# Side-chain replacements in a minibinder for a Bacillales transcriptional regulatory protein

The target is a transcriptional regulatory protein from Bacillales.

Target sequence: MINVLIVEDDFRIADIHESILAGIDGINVVGKALRAEGSWQFIETNRVDLLLVDVYMPDQLGIDLVIELKQKYPHLDVIMITAARDTHLLKKSINAGIFYYLIKPVQFEKLKKVIEVYKDKKEILASTDVVDQAMLDRIFRMPSPENRPNVSLPKGINELTLSKVLEIMKSLPDGVTAEEMGERLGASRTTARRYMEHLVSTGKMKAELEYGIVGRPERKYFNR

Starting binder sequence: MTETERFYIQIDKIVEYIDRERKRARESGEPVVLEVDEDMLAGLSEDYKHTFRAFIDWARREGQ

Structure prediction before any mutation:
């Protein structure tokens, strides 16, 4: 169970963030602090593992709050969720050791993905006394649509096969049909299409209809 | 009007709707009844529609 405190001065936004988190297994929202001052009371009286905090609050800048809180609670993890787009604030946040930085308004699927990656990291660190390079690569591959193996993969999508598809696409700048990909994978057209459509859905590829000399147009897949 | 601006306009309407229904339920002693009106979500991306559907579902459970 991961205990989350939301620090957000707009109660409407705080409620939306809570509603997204409520749909995620193993997450408990312990409170919503509408001011930076209130966050200290919640952390003193509750076990808090993760902050979701905005940069702009009426009483204190959220990154300054985070810096102060981490001095007293050095194991506290932080996700910044803010309208701020200033690279100075981003750099300061990275230097303070935040887990991730999200821009408002946050979509349900994006926050869910970031939290799932956070959970995976916590589970990895809790489950082993010994570190190897594969584990380090997972831990230090921050949440990105391109780099979320196994945690976000749909049922029926295998990480190894997906990697093979991506390698094959590097050598095919002119695009490929699902049938051609299937031949190169040693898999059925239906299997290849499933992988290709997954990559389209994640934004890594695009698909276009291409008309040949004869007959029906073909769905052809390209790198993005 | 941008999709972000539409999101913030719709959040105001949905919060007002939820507040009205919670007040009605409190005054009548009956459970909170909240429904998703798909016309209310028109013009939003599927990701934002999903966000608002989840929000209304959450608000419904909080009224139990």
């Amino acid at each position: 169970m991961i205990n989350v405190l939301i620090v957000e001065d707009d109660f409407r936004i705080a409620d939306i963030h809570e509603s997204i988190l409520a749909g995620i297994d193993g997450i408990n929202v312990v409170g919503k602090a509408l001011r930076a001052e209130g966050s200290w009371q919640f952390i003193e009286t509750n076990r808090v593992d993760l902050l979701l905090v905005d940069v702009y609050m009426p009483d204190q800048l959220g990154i300054d709050l985070v810096i102060e809180l981490k001095q007293k609670y050095p194991h506290l993890d932080v996700i910044m969720i803010t309208a701020a787009r200033d690279t100075h604030l981003l750099k300061k946040s990275i230097n303070a050791g935040i887990f991730y930085y999200l821009i408002k308004p946050v979509q349900f699927e994006k926050l869910k993905k970031v939290i799932e990656v956070y959970k995976d990291k916590k589970e990895i660190l809790a489950s082993t006394d010994v570190v190897d390079q594969a584990m380090l690569d997972r831990i230090f591959r921050m949440p990105s649509p391109e780099n979320r193996p196994n945690v976000s993969l749909p049922k029926g999508i295998n990480e190894l096969t997906l990697s093979k598809v991506l390698e094959i696409m590097k050598s095919l700048p002119d695009g490929v049909t699902a049938e051609e990909m299937g031949e190169r994978l040693g898999a059925s057209r239906t299997t290849a299409r499933r992988y290709m459509e997954h990559l389209v859905s994640t934004g890594k590829m695009k698909a276009e209809l291409e008309y040949g000399i004869v007959g029906r147009p073909e769905r052809k897949y390209f790198n993005r | 009007m941008t999709e972000t601006e539409r999101f913030y306009i719709q959040i105001d309407k949905i919060v007002e709707y939820i507040d009205r229904e919670r007040k009605r339920a409190r005054e009548s002693g009956e459970p909170v009844v909240l429904e998703v009106d798909e016309d209310m979500l028109a013009g939003l991306s599927e990701d934002y529609k999903h966000t608002f559907r989840a929000f209304i579902d959450w608000a419904r459970r909080e009224g139990q």

All structures and outcomes described here come from computation, and none has been measured in the laboratory.

## 1. Phe7Ile and Ala54Glu

In the binder, Phe7 on helix 1 touches target Pro105, and Ala54 on helix 2 touches target Phe108. What happens when Phe7Ile and Ala54Glu are made together?

Result: Computed binding goes down relative to the parent, the best design so far. The variant cannot be placed reliably on the target. Losing a ring or putting a charge beside Phe108 could each be responsible.

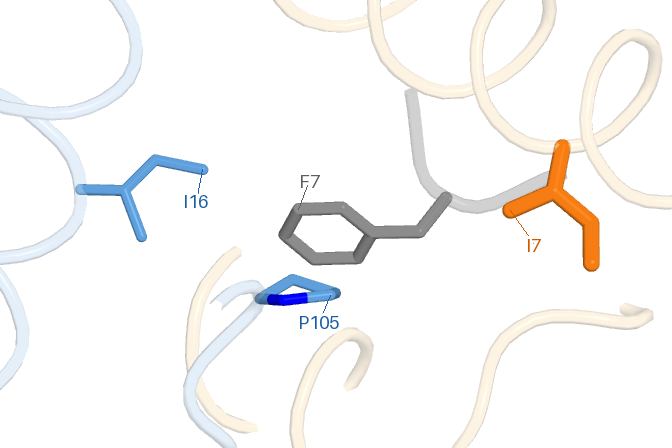
Phe7Ile laid onto the parent's pose near target Ile16 and Pro105, with the old side chain gray, the new one orange and target residues blue. Only one of the repeated predictions is pictured each time, with dashes for its possible hydrogen bonds; some don't hold up in repeat predictions, and the text doesn't count them.

## 2. Phe7Trp

Phe7Trp keeps the binder aromatic beside target Pro105 but enlarges the ring system. How does the extra size fare?

Result: The variant underperforms in silico, and its position on the target is uncertain. Aromatic character alone seems insufficient, so the size and shape of phenylalanine may matter.

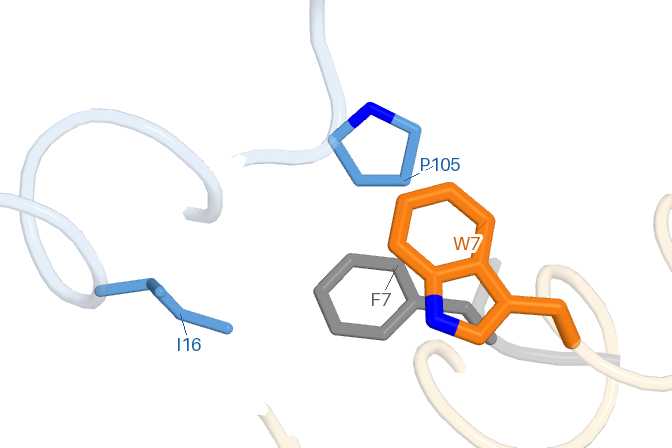
Phe7Trp overlaid on the parent's pose, with target Ile16 and Pro105.

## 3. Phe55Leu

Binder Phe55, on helix 2, rests against Asp15, Ile16 and Ser19 of a target helix. What does Phe55Leu, a smaller hydrophobic replacement, do?

Result: Computed binding goes down, with no dependable bound arrangement. Leucine probably covers less of this helical surface than the broad, flat ring.

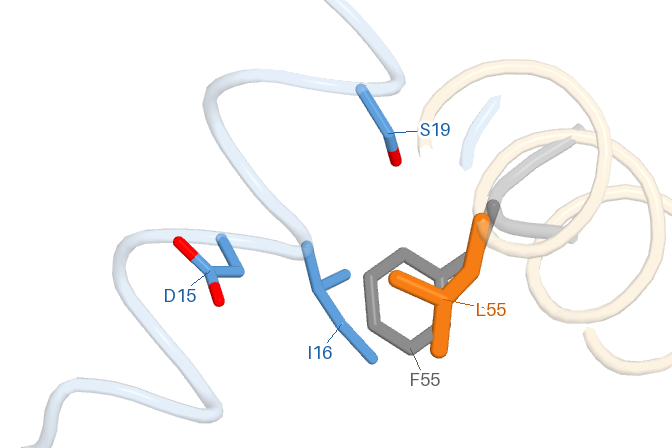
Phe55Leu overlaid on the parent's pose, with target Asp15, Ile16 and Ser19.

## 4. His50Asn and Arg61Glu

On binder helix 2, His50 contacts target Phe108, while Arg61 has no lasting partner on the target. What follows from combining His50Asn with the charge reversal Arg61Glu?

Result: The pair underperforms in silico, and its contacts cannot be assigned. Asparagine may offer Phe108 less surface than histidine does, but the charge reversal could also contribute.

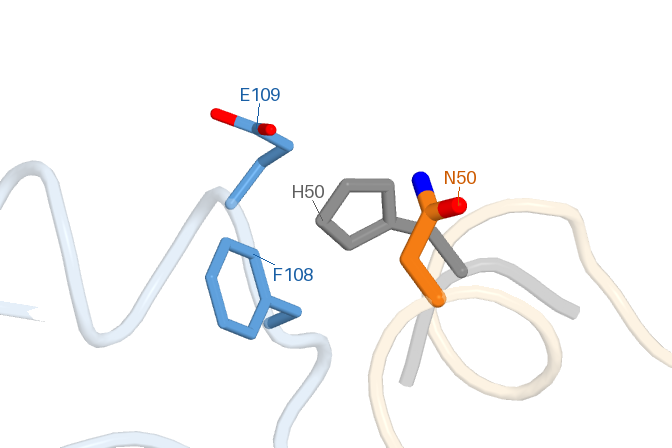
His50Asn overlaid on the parent's pose, with target Phe108 and Glu109.

## 5. Tyr48Asn and His50Glu

Binder Tyr48, on helix 2, lies against the target loop at Pro105 and Gln107, and binder His50 meets target Phe108. How do Tyr48Asn and His50Glu affect the design?

Result: Computed binding goes down, and no clear docking emerges. Both rings are gone, and the new glutamate might repel target Glu109, though these effects cannot be separated.

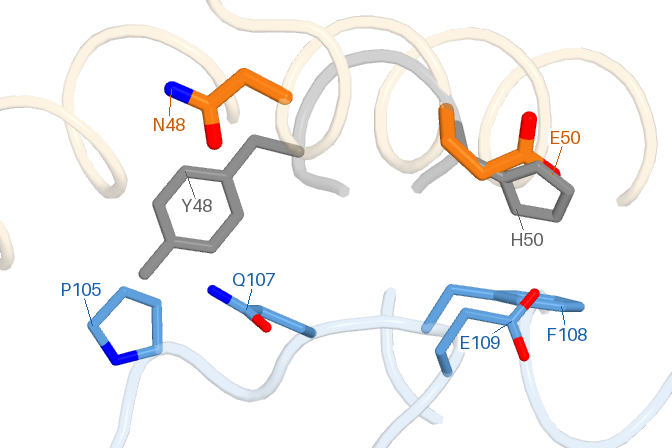
His50Glu and Tyr48Asn overlaid on the parent's pose, with target Pro105, Gln107, Phe108 and Glu109.

## 6. Trp58Tyr

Trp58, on binder helix 2, spans target Asp15, Glu18 and Ser19. Trp58Tyr supplies a smaller aromatic group with a hydroxyl. Which does this polar patch favor?

Result: Tyrosine underperforms tryptophan in silico, leaving the binding geometry unresolved. The wider indole plausibly covers more of the target helix.

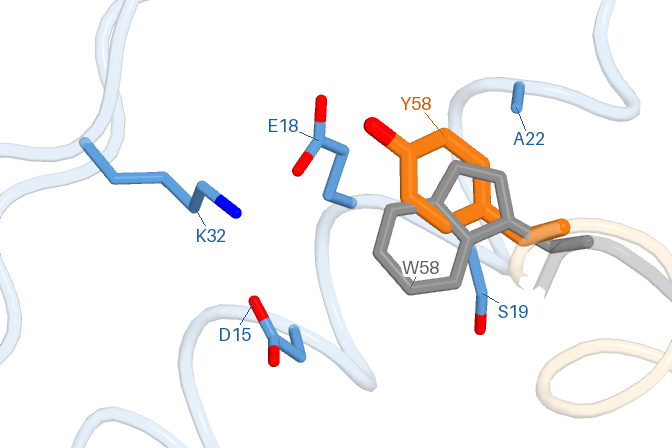
Trp58Tyr overlaid on the parent's pose, with target Asp15, Glu18, Ser19, Ala22 and Lys32.

## 7. Val15Glu

Binder Val15, on helix 1, touches target Phe11 and Arg12. What comes of Val15Glu, which brings a negative charge near both?

Result: Computed binding goes down, and there is no trustworthy complex to inspect. Any attraction to the arginine may be outweighed by the cost of a carboxylate against the phenylalanine.

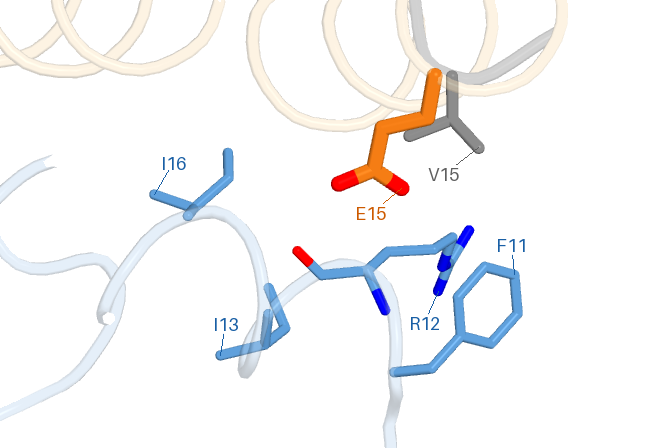
Val15Glu overlaid on the parent's pose, with target Phe11, Arg12, Ile13 and Ile16.

## 8. Phe55Met

Phe55Met puts a flexible hydrophobic chain where the binder's ring meets target Asp15, Ile16 and Ser19. Does flexibility help or hurt?

Result: This variant underperforms in silico and has no well-defined placement. Since leucine also falls short, the site appears to need a ring's breadth as well as hydrophobicity.

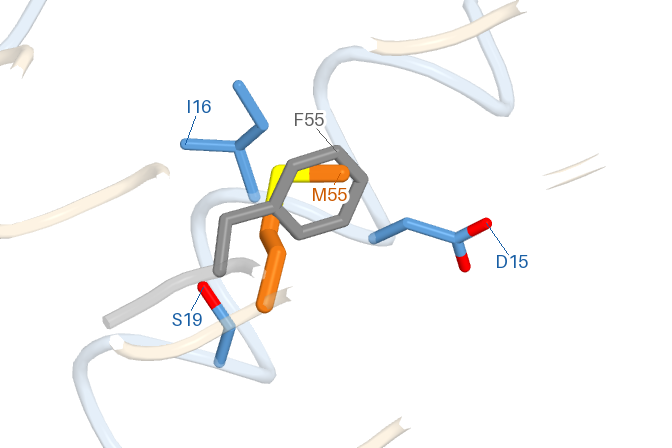
Phe55Met overlaid on the parent's pose, with target Asp15, Ile16 and Ser19.

## 9. Asp12Ile

Asp12, on binder helix 1, forms a salt bridge with target Arg12. What is the effect of the nonpolar replacement Asp12Ile?

Result: Computed binding goes down. The new contacts are uncertain, but isoleucine cannot pair with arginine's charge, which is a likely explanation.

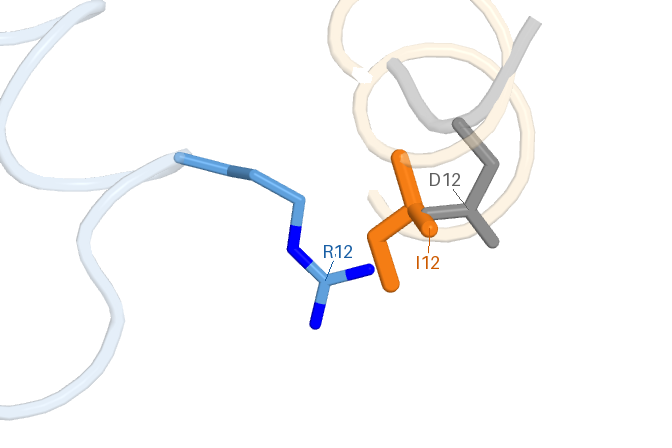
Asp12Ile shown with target Arg12.

## 10. Tyr48Phe and Thr51Phe

On binder helix 2, Tyr48 touches target Pro105 and Gln107, and Thr51 hydrogen-bonds to the backbone of target Phe108. How does the more hydrophobic combination of Tyr48Phe and Thr51Phe compare?

Result: It underperforms the parent in silico, without a convincing bound structure. Either missing hydroxyl could matter, as could crowding at binder position 51.

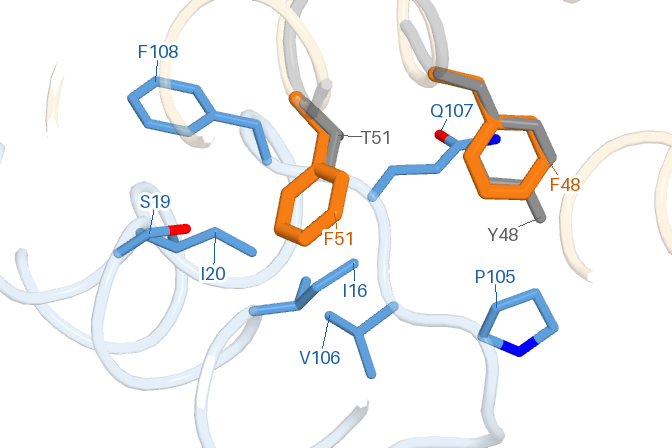
Thr51Phe and Tyr48Phe overlaid on the parent's pose, with target Ile16, Pro105, Gln107 and Phe108 among the residues drawn.

## 11. Asp47Tyr

Binder Asp47, on helix 2, sits against target Gln107. What happens when Asp47Tyr exchanges this small acid for a large aromatic residue?

Result: Computed binding goes down, and the variant's orientation is unclear. Added bulk or lost charge may be the cause.

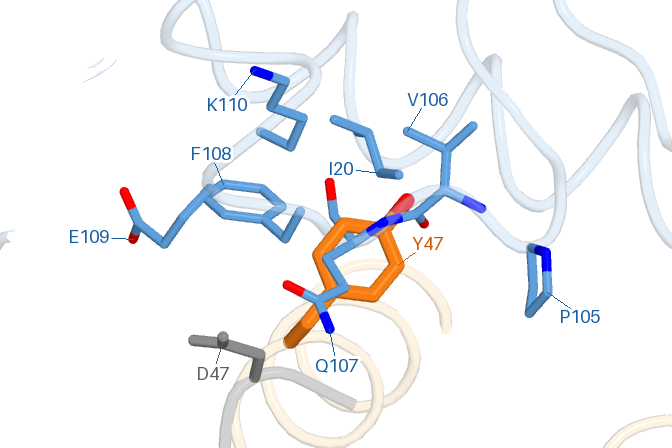
Asp47Tyr overlaid on the parent's pose, with target Ile20 and Pro105 through Lys110.

## 12. Ile11Leu

Ile11, on binder helix 1, contacts target Arg12 and Ile16. Ile11Leu keeps the size and moves the branch point. Does that matter?

Result: Computed binding goes up, and this variant becomes the parent. Leu11 keeps both contacts and also reaches target Ile13. Elsewhere, binder Tyr48 gains a hydrogen bond to the backbone of target Pro105, and binder Thr51 meets target Ile16. Leucine's shape may let both binder helices settle more snugly.

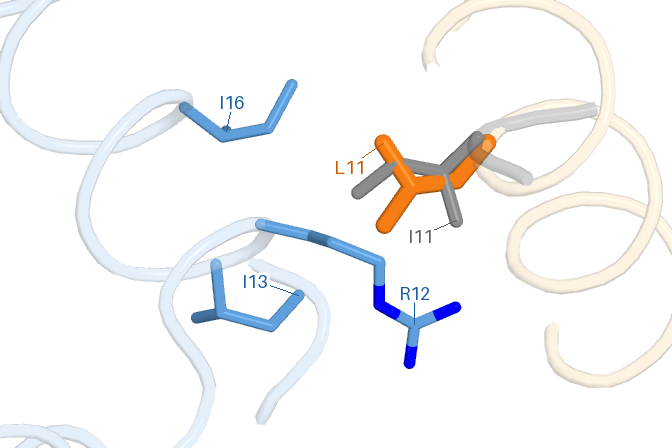
Ile11Leu shown with target Arg12, Ile13 and Ile16.

## 13. Tyr48Phe

Binder Tyr48 now lies against target Pro105 and Gln107 while hydrogen-bonding to the Pro105 backbone. What does Tyr48Phe do on its own?

Result: Computed binding goes down sharply, and the binder no longer docks convincingly. Only the hydroxyl has been removed, which suggests that its hydrogen bond is an important anchor on the target loop.

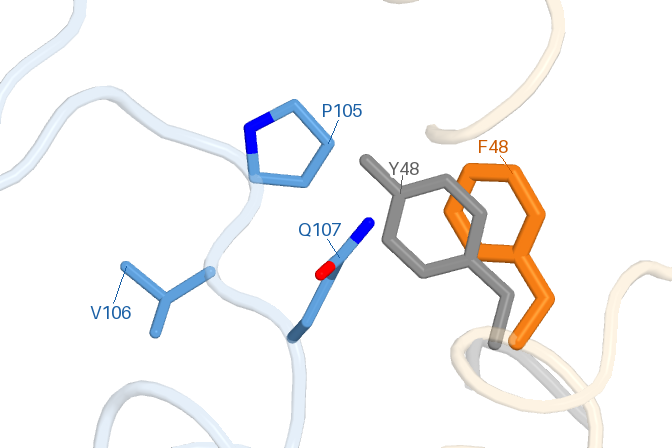
Tyr48Phe overlaid on the parent's pose, with target Pro105, Val106 and Gln107.

## 14. Ala54Gln and Glu62Lys

On binder helix 2, Ala54 touches target Phe108, and Glu62 makes no persistent target contact. How do Ala54Gln and Glu62Lys fare together?

Result: The variant outperforms the parent in silico, and both replacements carry forward. Gln54 still touches Phe108, while binder His50 gains contact with target Glu109 and binder Thr51 loses target Ile16. Lys62 lies near target Lys32, a pairing of like charges that does not explain the gain. Glutamine may cover more of Phe108, or lysine may suit nearby target acids, but neither replacement can be credited alone.

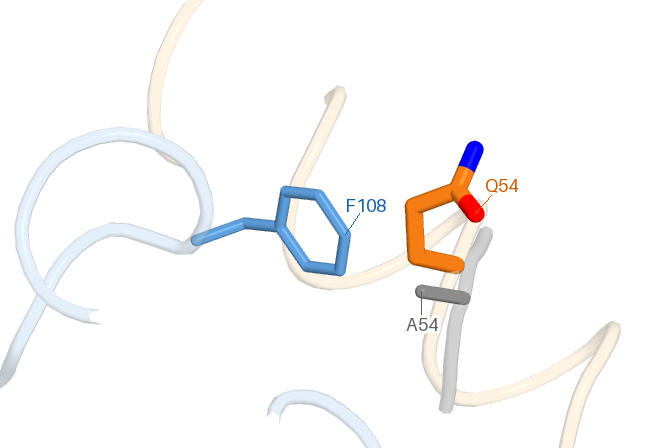
Ala54Gln shown with target Phe108.

## 15. Asp47Leu

Binder Asp47 still meets target Gln107. What does Asp47Leu, with similar branching but no charge, do there?

Result: Computed binding goes down, so the parent stays. Leu47 keeps the Gln107 contact, and binder Lys62 gains a salt bridge to target Glu18. However, binder Leu11 loses target Ile13, and binder His50 loses a hydrogen bond to target Glu109. With tyrosine also unfavorable, a small polar or acidic residue seems to suit this position.

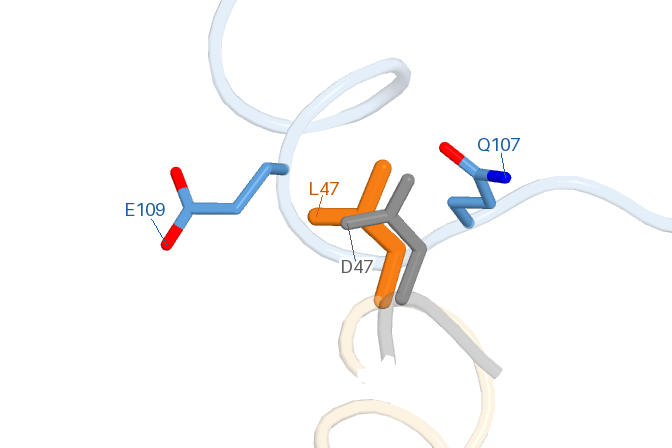
Asp47Leu shown with target Gln107 and Glu109.

## 16. Leu11Gly

Binder Leu11 nestles among target Arg12, Ile13 and Ile16. How does the design respond when Leu11Gly removes the side chain?

Result: The variant underperforms in silico by a wide margin, and no credible complex is predicted. Glycine probably leaves a gap over the hydrophobic patch and may also loosen helix 1.

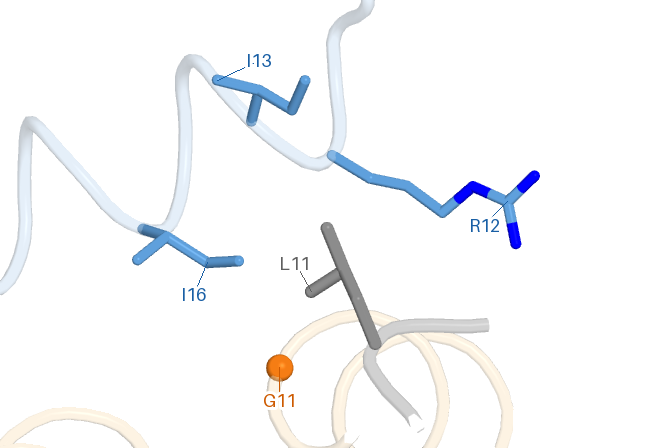
Leu11Gly overlaid on the parent's pose, with target Arg12, Ile13 and Ile16.

## 17. Gln54Val

Binder Gln54 leans on target Phe108. What is the effect of Gln54Val, which makes the side chain shorter and nonpolar?

Result: Computed binding goes up, and the replacement is kept. Val54 holds the Phe108 contact, while binder His50 loses both its hydrogen bond and its packing with target Glu109. The contacts alone do not explain the gain, though a compact hydrocarbon may suit the aromatic ring better than an amide does.

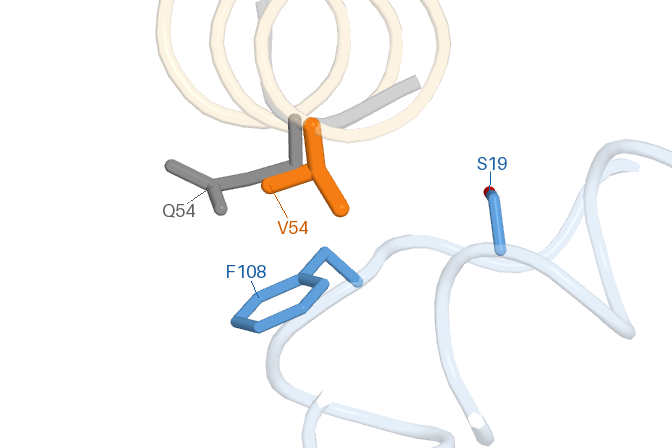
Gln54Val shown with target Ser19 and Phe108.

## The best design and what the target favors

The best design carries Ile11Leu, Ala54Val and Glu62Lys relative to the start. It far outperforms the start in silico, and its interface is predicted with confidence.

Final binder sequence: MTETERFYIQLDKIVEYIDRERKRARESGEPVVLEVDEDMLAGLSEDYKHTFRVFIDWARRKGQ

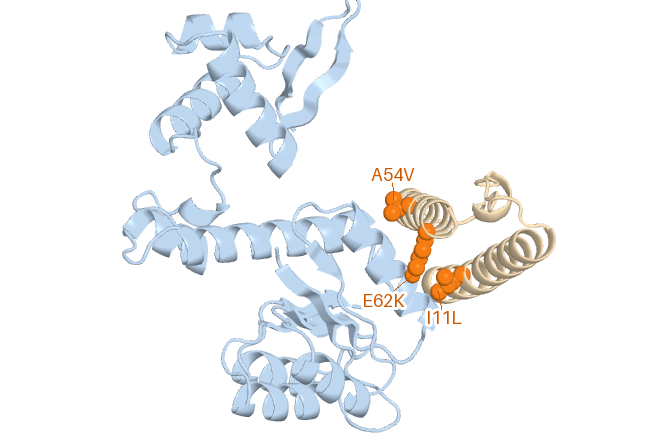
The whole final complex, with the target pale blue, the binder pale orange and side chains that differ from the start as orange spheres.

Along the target helix from Phe11 to Ser19, the predictions favor closely fitted hydrophobic side chains. Binder position 11 does best with leucine against target Arg12, Ile13 and Ile16, with binder Val15 alongside and the broad rings of binder Phe55 and Trp58 covering the surface around target Asp15 and Ser19. Salt bridges flank this patch: binder Asp12 pairs with target Arg12, and binder Lys62 with target Glu18. The lysine remains near target Lys32, and its own contribution is untested.

From target Pro105 to Phe108, the predictions favor a mix of rings and hydrogen bonds to the backbone. Binder Phe7 and Tyr48 meet Pro105, as do the unvaried Thr4 and Tyr8, and the Tyr48 hydroxyl appears especially important. Binder Asp47 suits target Gln107, while valine at binder position 54 is preferred to glutamine against target Phe108. Binder His50 and Thr51 also engage Phe108, although they are only varied alongside other replacements.

The predictions weigh most heavily against stripping the binder of the Leu11 side chain or the Tyr48 hydroxyl. They also disfavor shrinking its aromatic residues at 55 and 58, enlarging the one at 7, putting an acid at 15, and exchanging its aspartates at 12 and 47 for more hydrophobic residues.